Designing a nanobody against an HPt domain-containing protein from Spiribacter

The site on this Spiribacter HPt domain-containing protein is mostly helical, and it mixes valines, alanines, a leucine and a phenylalanine with polar and charged side chains. The chemical problem is to cover the nonpolar surface without crowding the helices or stripping water from polar groups that get no partner in return.

Target sequence: MNADDFDKEAGLACVEGDEALYEAVLTVFHQQITEEFAELPAALRDGRDAPVARQVHTLKGSAGSVGAKRLEAAASAIDRRLKADQWPLEEALIDELDAALRSAAESLRPMI

Starting nanobody: EVQLVESGGGLVQAGGSLRLSCVASGIDSRLEVMAWYRQPPGNERDWVATIAPDKISYADSVKGRFTVSRDNAKNTLYLQMNSLEPEDTATYYCWDIFDNIWGQGTLVTVSS

This is the structural model for those sequences.
């Protein structure tokens, strides 16, 4: 697991330090980011709507809960823009979200 | 929009039992990674238990007395609390970790 993508100590807090439970939680998280959130960067490029904004907000929270710090920061930056009604989004923000999603998925692959 | 609603709290005598429910409402509730927390009066929120698809973990203070289960057909998480002690008095919350949604809480009071 790449330390640049994940803060394991922060993620273990949600499972009170139980490493086996954390691995089970990360398995579910990996499925979410490779399935539910995989197309989120493309959806953000197409336009803004309420479901896409909700997905960004959810991803920010989920990433924070498991300690996915890079991904959390990427989602948070976009979440702030959307809440401030700042559209269109800078391509660099969407590119970073896409990169953070891919990097997190690769970091988790050996564990699942 | 996902909401979590706890119920089943109340006044019970020491040695008694209660079953709490946490019902998820809204589109696409998953209940895949869920937790119970409790907040005793005037104190910080304490972890009680976490459930993931393949693993359940409990705080030492409740192990053997509390059991978490879920009914996916009803989108409901349960906390069966047996052998209750006055120290179990708290507001009990369920938490959907990946959606980062908390319920409003249900008060359990255990009298001597």
């Amino acid at each position: 697991m790449n330390a640049d993508d994940f803060d394991k100590e922060a993620g273990l807090a949600c499972v009170e330090g139980d490493e086996a439970l954390y691995e089970a939680v990360l398995t579910v998280f990996h499925q979410q980011i490779t399935e539910e959130f995989a197309e989120l960067p493309a959806a953000l490029r197409d336009g803004r709507d309420a479901p896409v904004a909700r997905q960004v907000h959810t991803l920010k929270g989920s990433a924070g809960s498991v300690g996915a710090k890079r991904l959390e920061a990427a989602a948070s930056a976009i979440d702030r823009r959307l809440k401030a009604d700042q559209w269109p989004l800078e391509e660099a923000l969407i590119d970073e979200l896409d990169a953070a999603l891919r990097s997190a998925a690769e970091s988790l692959r050996p564990m699942i | 929009e996902v909401q979590l609603v706890e119920s089943g709290g109340g006044l019970v005598q020491a040695g008694g039992s209660l079953r709490l429910s946490c019902v998820a409402s809204g589109i696409d509730s998953r209940l895949e990674v869920m937790a119970w927390y409790r907040q005793p009066p005037g104190n910080e929120r304490d972890w009680v238990a976490t459930i993931a698809p393949d693993k359940i973990s409990y705080a030492d203070s409740v192990k053997g007395r509390f059991t978490v289960s879920r009914d996916n057909a009803k989108n409901t998480l349960y906390l069966q609390m047996n052998s209750l002690e006055p120290e179990d008095t708290a507001t009990y919350y369920c938490w959907d970790i990946f959606d980062n949604i908390w319920g409003q809480g249900t008060l359990v009071t255990v009298s001597s």

All structures and outcomes here are computed predictions, and none has been measured. Numbering is sequential along each chain and follows no antibody scheme. Every change is in the binder, and each mutant is built on, and compared with, the best design so far.

With I97A, in CDR3, predicted affinity falls. The binder's Ile97 makes a backbone hydrogen bond to target Ser65, whereas the mutant has no reliable placement. Alanine keeps the same backbone groups, which suggests that side-chain bulk matters too.

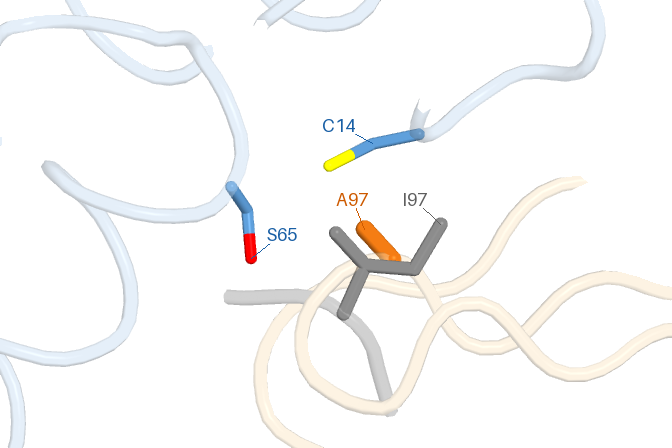
I97A near target Cys14 and Ser65, with the old side chain in gray, the new one in orange and target residues in blue. These views use one predicted model apiece and draw its polar contacts as dashes; the text follows the consensus of the predictions, so the two can differ.

Next door, F98Y is expected to hurt. The binder's Phe98 nestles among target Val25, Val28, Phe29, Gln32, Ser62 and Val66, and with tyrosine the binding mode becomes uncertain. The added hydroxyl may be hard to accommodate in this largely nonpolar pocket.

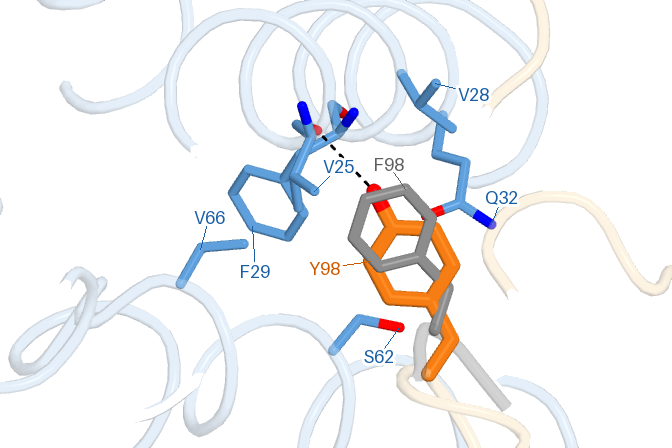
F98Y among target Val25, Val28, Phe29 and Val66.

K55Y, in CDR2, is predicted to boost binding. The lysine touches target Ala20 and Leu21, and tyrosine keeps both while reaching Ala24. A flat ring plausibly covers this nonpolar stretch better than a flexible, charged chain. Elsewhere, binder Glu32 gains a hydrogen bond to target Gln32. The change is carried forward.

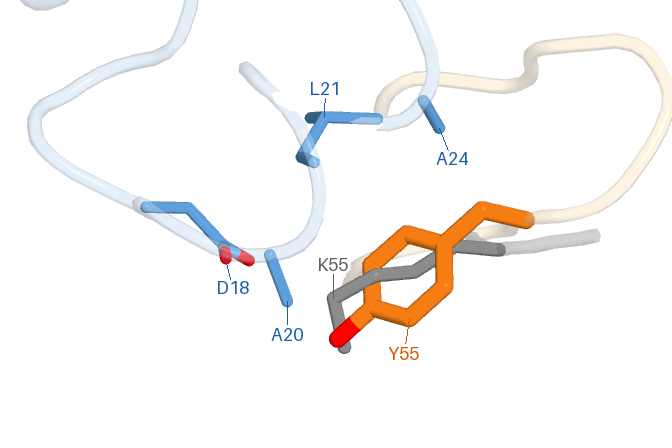
K55Y beside target Asp18, Ala20, Leu21 and Ala24.

Predicted affinity rises with P53L, in the same loop. Proline meets only target Val28, while leucine spans Ala24, Thr27 and Val28, and binder Ala52 now rests against target Ala24 and Val25. This broader coverage seems to outweigh the losses: binder Glu32 and Phe98 give up their respective hydrogen bond and contact with target Gln32, and binder Trp95 leaves target Cys14. P53L is kept.

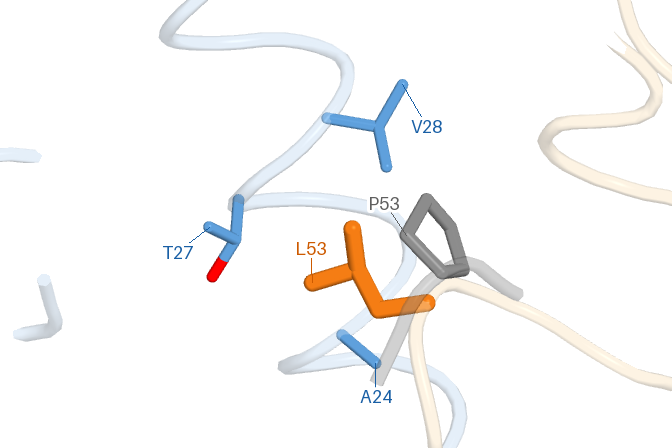
P53L with target Ala24, Thr27 and Val28.

Y55F/F98Y makes the modelled interaction much weaker. Binder Tyr55 had covered target Ala20, Leu21 and Ala24, with binder Phe98 in its pocket, but the mutant cannot be placed with confidence. F98Y already hurts alone, and the effect of Y55F is not isolated.

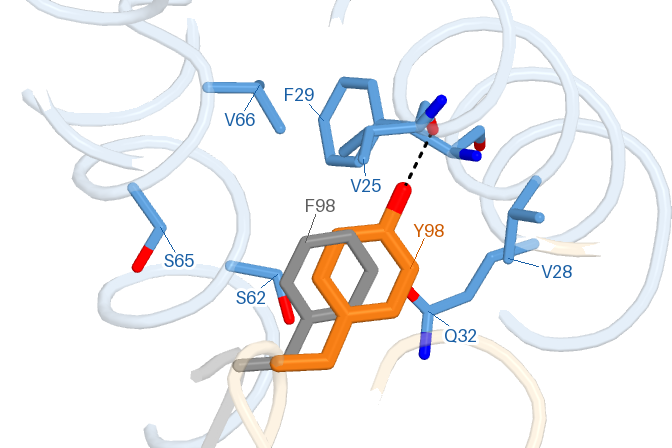
The F98Y change with target Val25, Val28, Phe29 and Ser62.

T50P, in CDR2, is predicted to diminish binding. Both threonine and proline touch target Leu21, so the contacts do not explain the result. Proline's constrained backbone and missing amide hydrogen may suit this strand poorly.

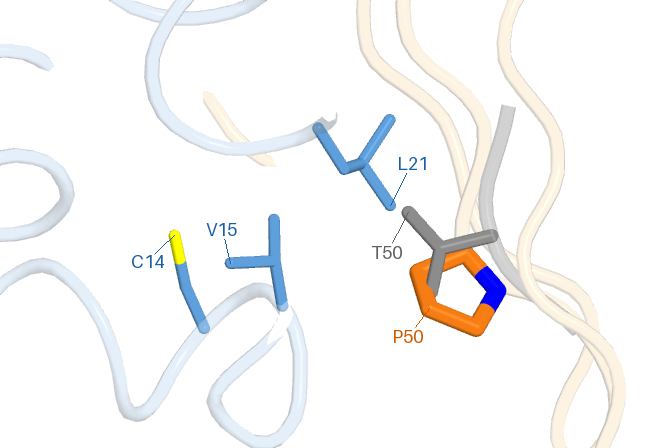
T50P near target Cys14, Val15 and Leu21.

For I97A/F98R, predicted affinity falls sharply. No dependable complex emerges to replace the backbone bond to target Ser65 and the phenyl ring's pocket contacts. Burying a charge among valines is probably costly, although I97A is unfavorable by itself and may share the blame.

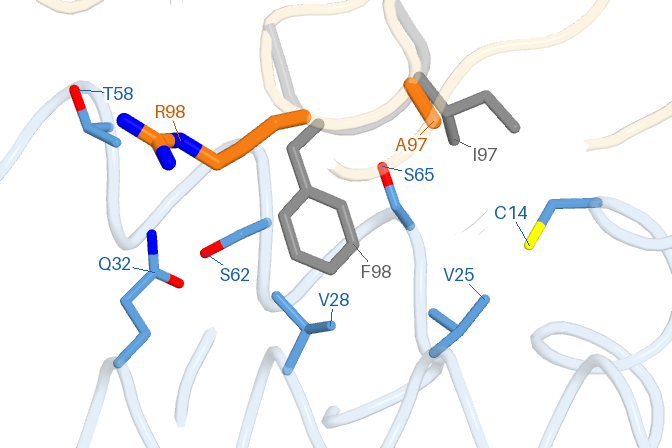
I97A/F98R laid onto the earlier design's pose, near target Val25, Val28, Ser62 and Ser65.

V33Y/F98Y greatly reduces predicted binding. Binder Val33, in CDR1, shares target Val25 and Val28 with binder Phe98, and the double mutant has no convincing fit. Two enlarged side chains may crowd the same patch, but V33Y cannot be judged apart from its partner.

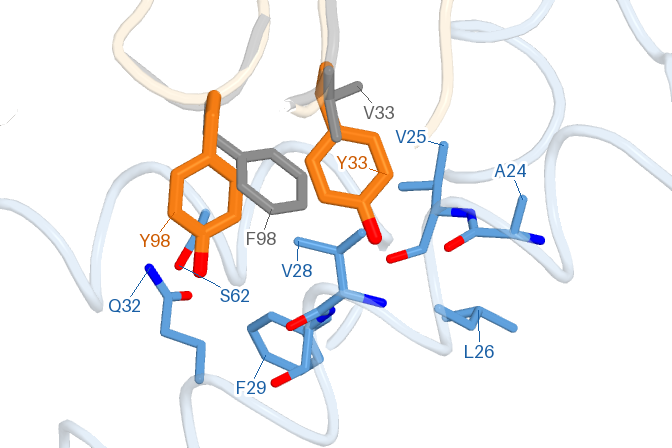
V33Y/F98Y laid onto the earlier design's pose, with target Ala24, Val25, Val28 and Phe29.

With I56T, predicted binding is essentially unchanged. Neither side chain at this CDR2 position keeps a lasting contact with the target, which probably explains the indifference. The best design so far retains Ile56.

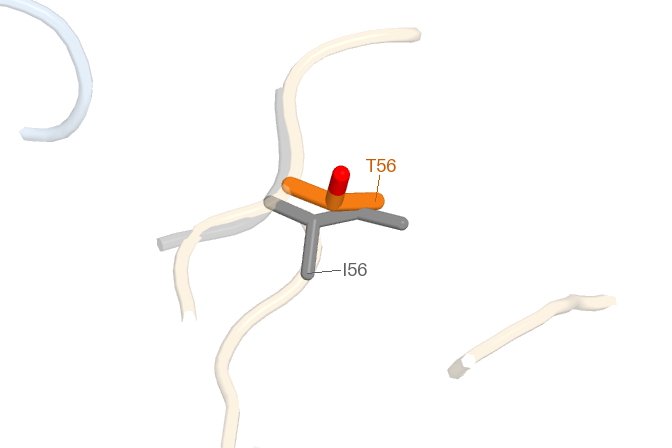
I56T, with no target residue close enough to be drawn.

F98T is expected to hurt badly. The ring that reached target Val25, Val28, Phe29 and Val66 gives way to a short, polar side chain, and the nanobody's position becomes unclear. Threonine probably leaves much of the pocket empty.

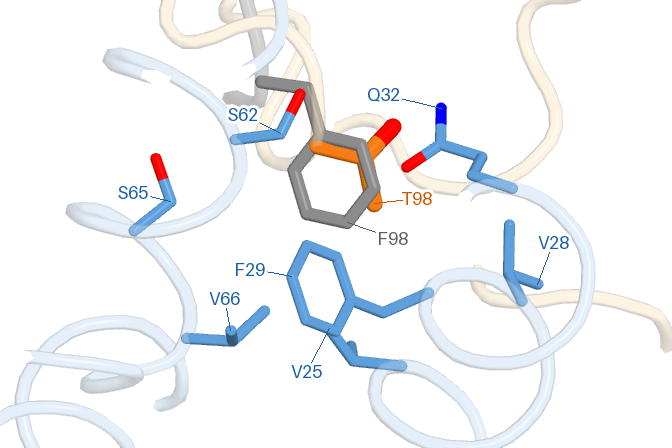
F98T amid target Val25, Val28, Phe29 and Val66.

The modelled interaction gets far weaker with I97S. Serine could in principle keep the backbone bond to target Ser65, yet no trustworthy arrangement results. Together with I97A, this points to a need for nonpolar bulk here.

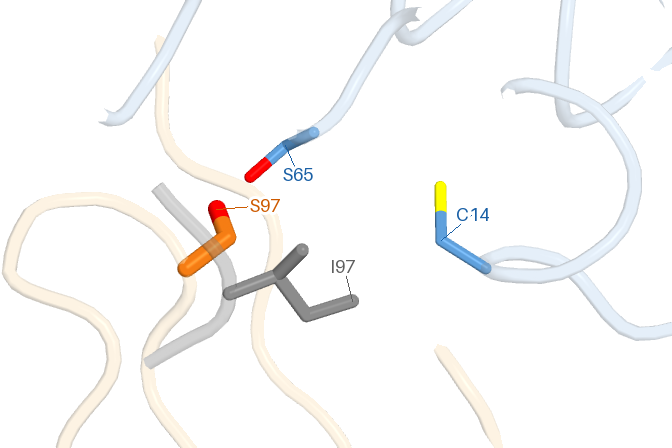
I97S laid onto the earlier design's pose, beside target Cys14 and Ser65.

T50V/A52Y brings a steep fall in predicted affinity. Binder Thr50 had touched target Leu21, and binder Ala52 had lain against target Ala24 and Val25. The mutant's interface is unresolved. Since valine is about the size of threonine, crowding by tyrosine is the likelier cause, though the pair does not prove it.

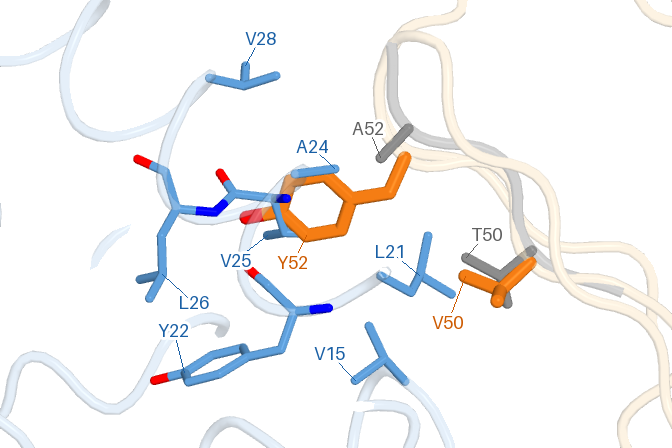
T50V/A52Y laid onto the earlier design's pose, with target Leu21, Ala24 and Val25.

I97F/D99R, in CDR3, improves predicted binding. Where isoleucine offered a backbone bond, Phe97 lies against target Cys14, Val15, Val25 and Ser65, and binder Phe98 regains target Gln32. Binder Asp99 only grazed target Thr58, and Arg99 has no steady partner at this stage. The ring's nonpolar contacts are a tempting explanation, but neither change is tested alone. Both are carried forward.

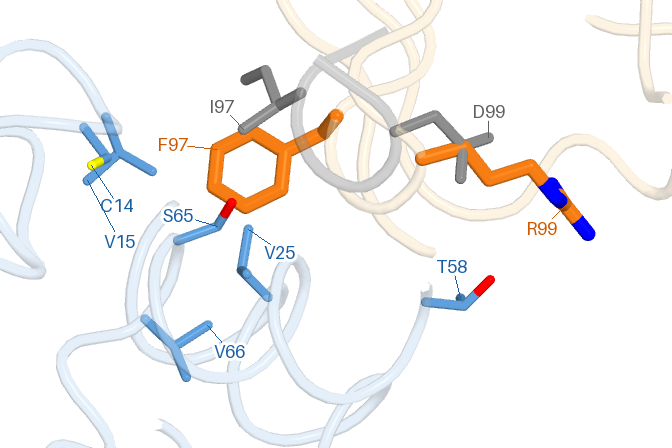
I97F/D99R with target Cys14, Val15, Val25, Thr58 and Ser65.

Predicted binding is reduced by F98L. Leucine keeps target Val28, Phe29 and Ser62 and adds a backbone hydrogen bond to Ser62, but loses Val25, Gln32 and Val66. Even a new salt bridge from binder Arg99 to target Glu36 does not compensate. Being hydrophobic is apparently not enough without the ring's size and shape.

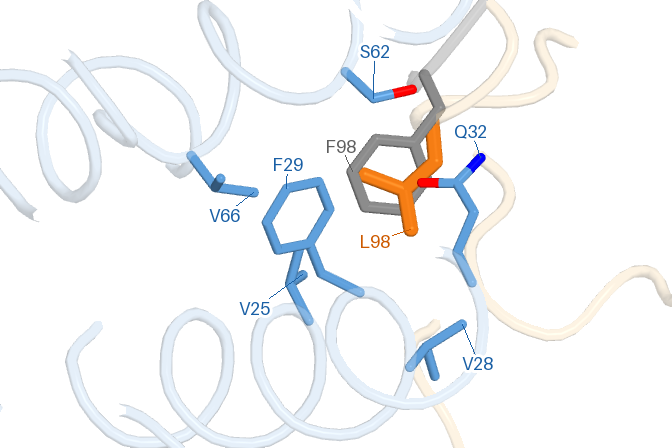
F98L surrounded by target Val25, Val28, Phe29, Gln32, Ser62 and Val66.

A52I is predicted to diminish binding severely. Alanine's methyl group sits against target Ala24 and Val25, and with isoleucine no well-defined complex is found. As the earlier tyrosine also suggests, there seems to be little spare room here.

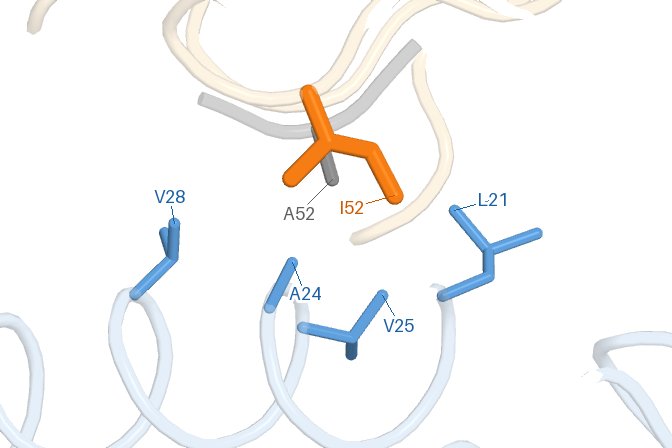
A52I facing target Leu21, Ala24, Val25 and Val28.

With S57Q, in CDR2, the modelled interaction gets weaker. Both residues hydrogen-bond to target Asp18, so the contacts offer no explanation. A longer, more flexible side chain may simply pay more to make the same bond.

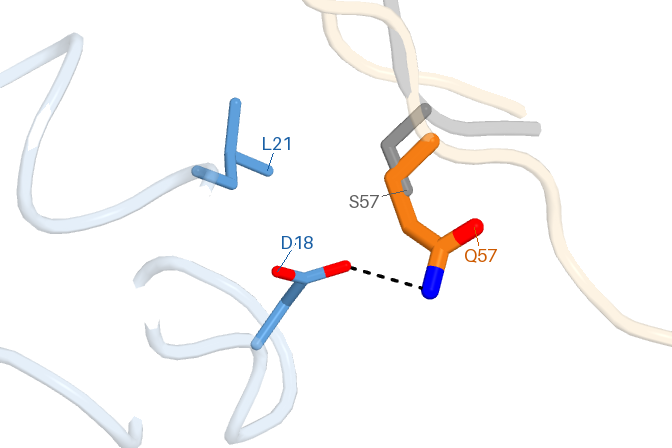
S57Q next to target Asp18 and Leu21.

E32L/M34V, in CDR1, is expected to help. Binder Glu32 had touched target Val28 and hydrogen-bonded to Gln32, whereas Leu32 makes no persistent contact, and neither does position 34 before or after. Elsewhere, binder Leu31 gains target Gln31 and binder Arg99 forms a salt bridge with target Glu36, while binder Trp47 and Leu53 lose target Glu16 and Ala24, respectively. The benefit looks indirect, perhaps through a shift in the loops, and cannot be assigned to either change. Both are kept.

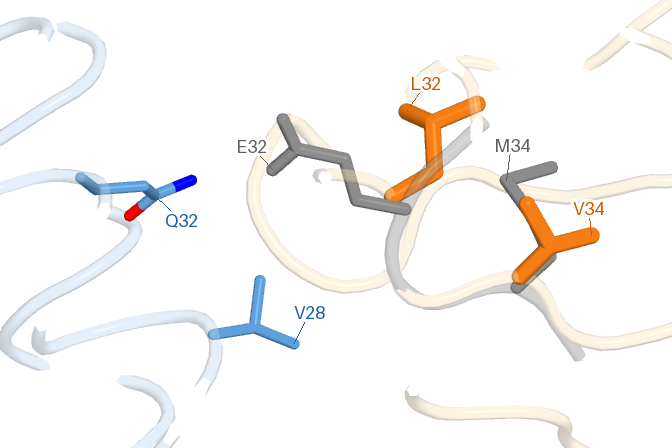
E32L/M34V near target Val28 and Gln32.

Predicted affinity falls a long way with V33I/S57Y. Isoleucine keeps valine's contacts with target Val25 and Val28. Tyrosine trades serine's hydrogen bond to target Asp18 for one to the Leu21 backbone, and touches Ala20 and Leu21. Binder Tyr55 picks up target Ala24 but loses the hydrogen bond and contact it has by now formed with Asp18, and binder Ala52 loses target Val25. Abandoning that aspartate may be the main cost, though the two changes are not separated.

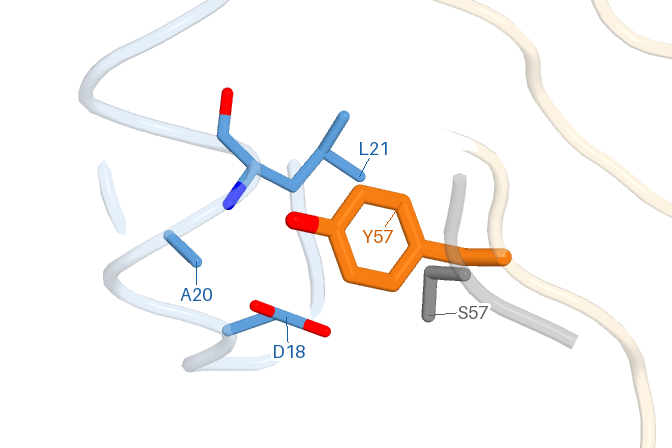
The S57Y change with target Asp18, Ala20 and Leu21.

The best design overall carries E32L/M34V/P53L/K55Y/I97F/D99R, and its predicted binding is greatly improved over the start, with a confidently modelled interface.

Final sequence: EVQLVESGGGLVQAGGSLRLSCVASGIDSRLLVVAWYRQPPGNERDWVATIALDYISYADSVKGRFTVSRDNAKNTLYLQMNSLEPEDTATYYCWDFFRNIWGQGTLVTVSS

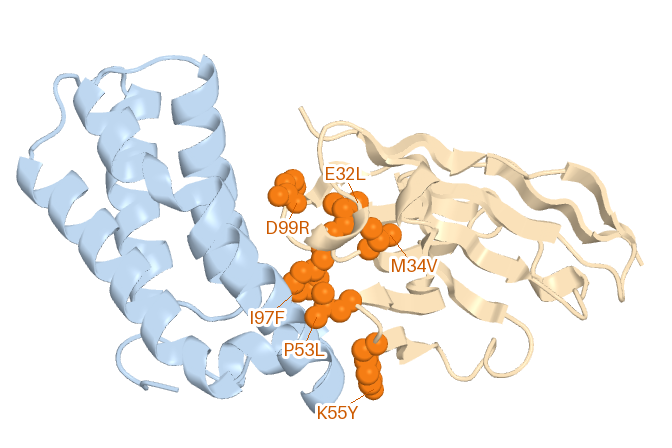
The whole final complex, with the target in pale blue, the binder in pale orange and side chains that differ from the start as orange spheres.

For this target, the predictions favor an aromatic core in CDR3. Binder Phe98 fills the pocket around target Val25, Val28, Phe29 and Val66, and binder Phe97 covers target Cys14 and Val15. Along the helix from target Ala20 to Val28, they favor a small residue at binder position 52, leucine at 53 and tyrosine at 55, with Val33 and Thr50 retained. Polar partners complete the modelled interface: binder Tyr55 and Ser57 hydrogen-bond to target Asp18, while binder Arg99 and Glu1 form salt bridges with target Glu36 and Arg54, respectively.

On the binder, the predictions argue against shrinking position 97, swapping Phe98 for something smaller or more polar, enlarging positions 52 or 57, and putting proline at 50. They favor added bulk where it reaches uncovered nonpolar surface, and small side chains where the fit already appears close.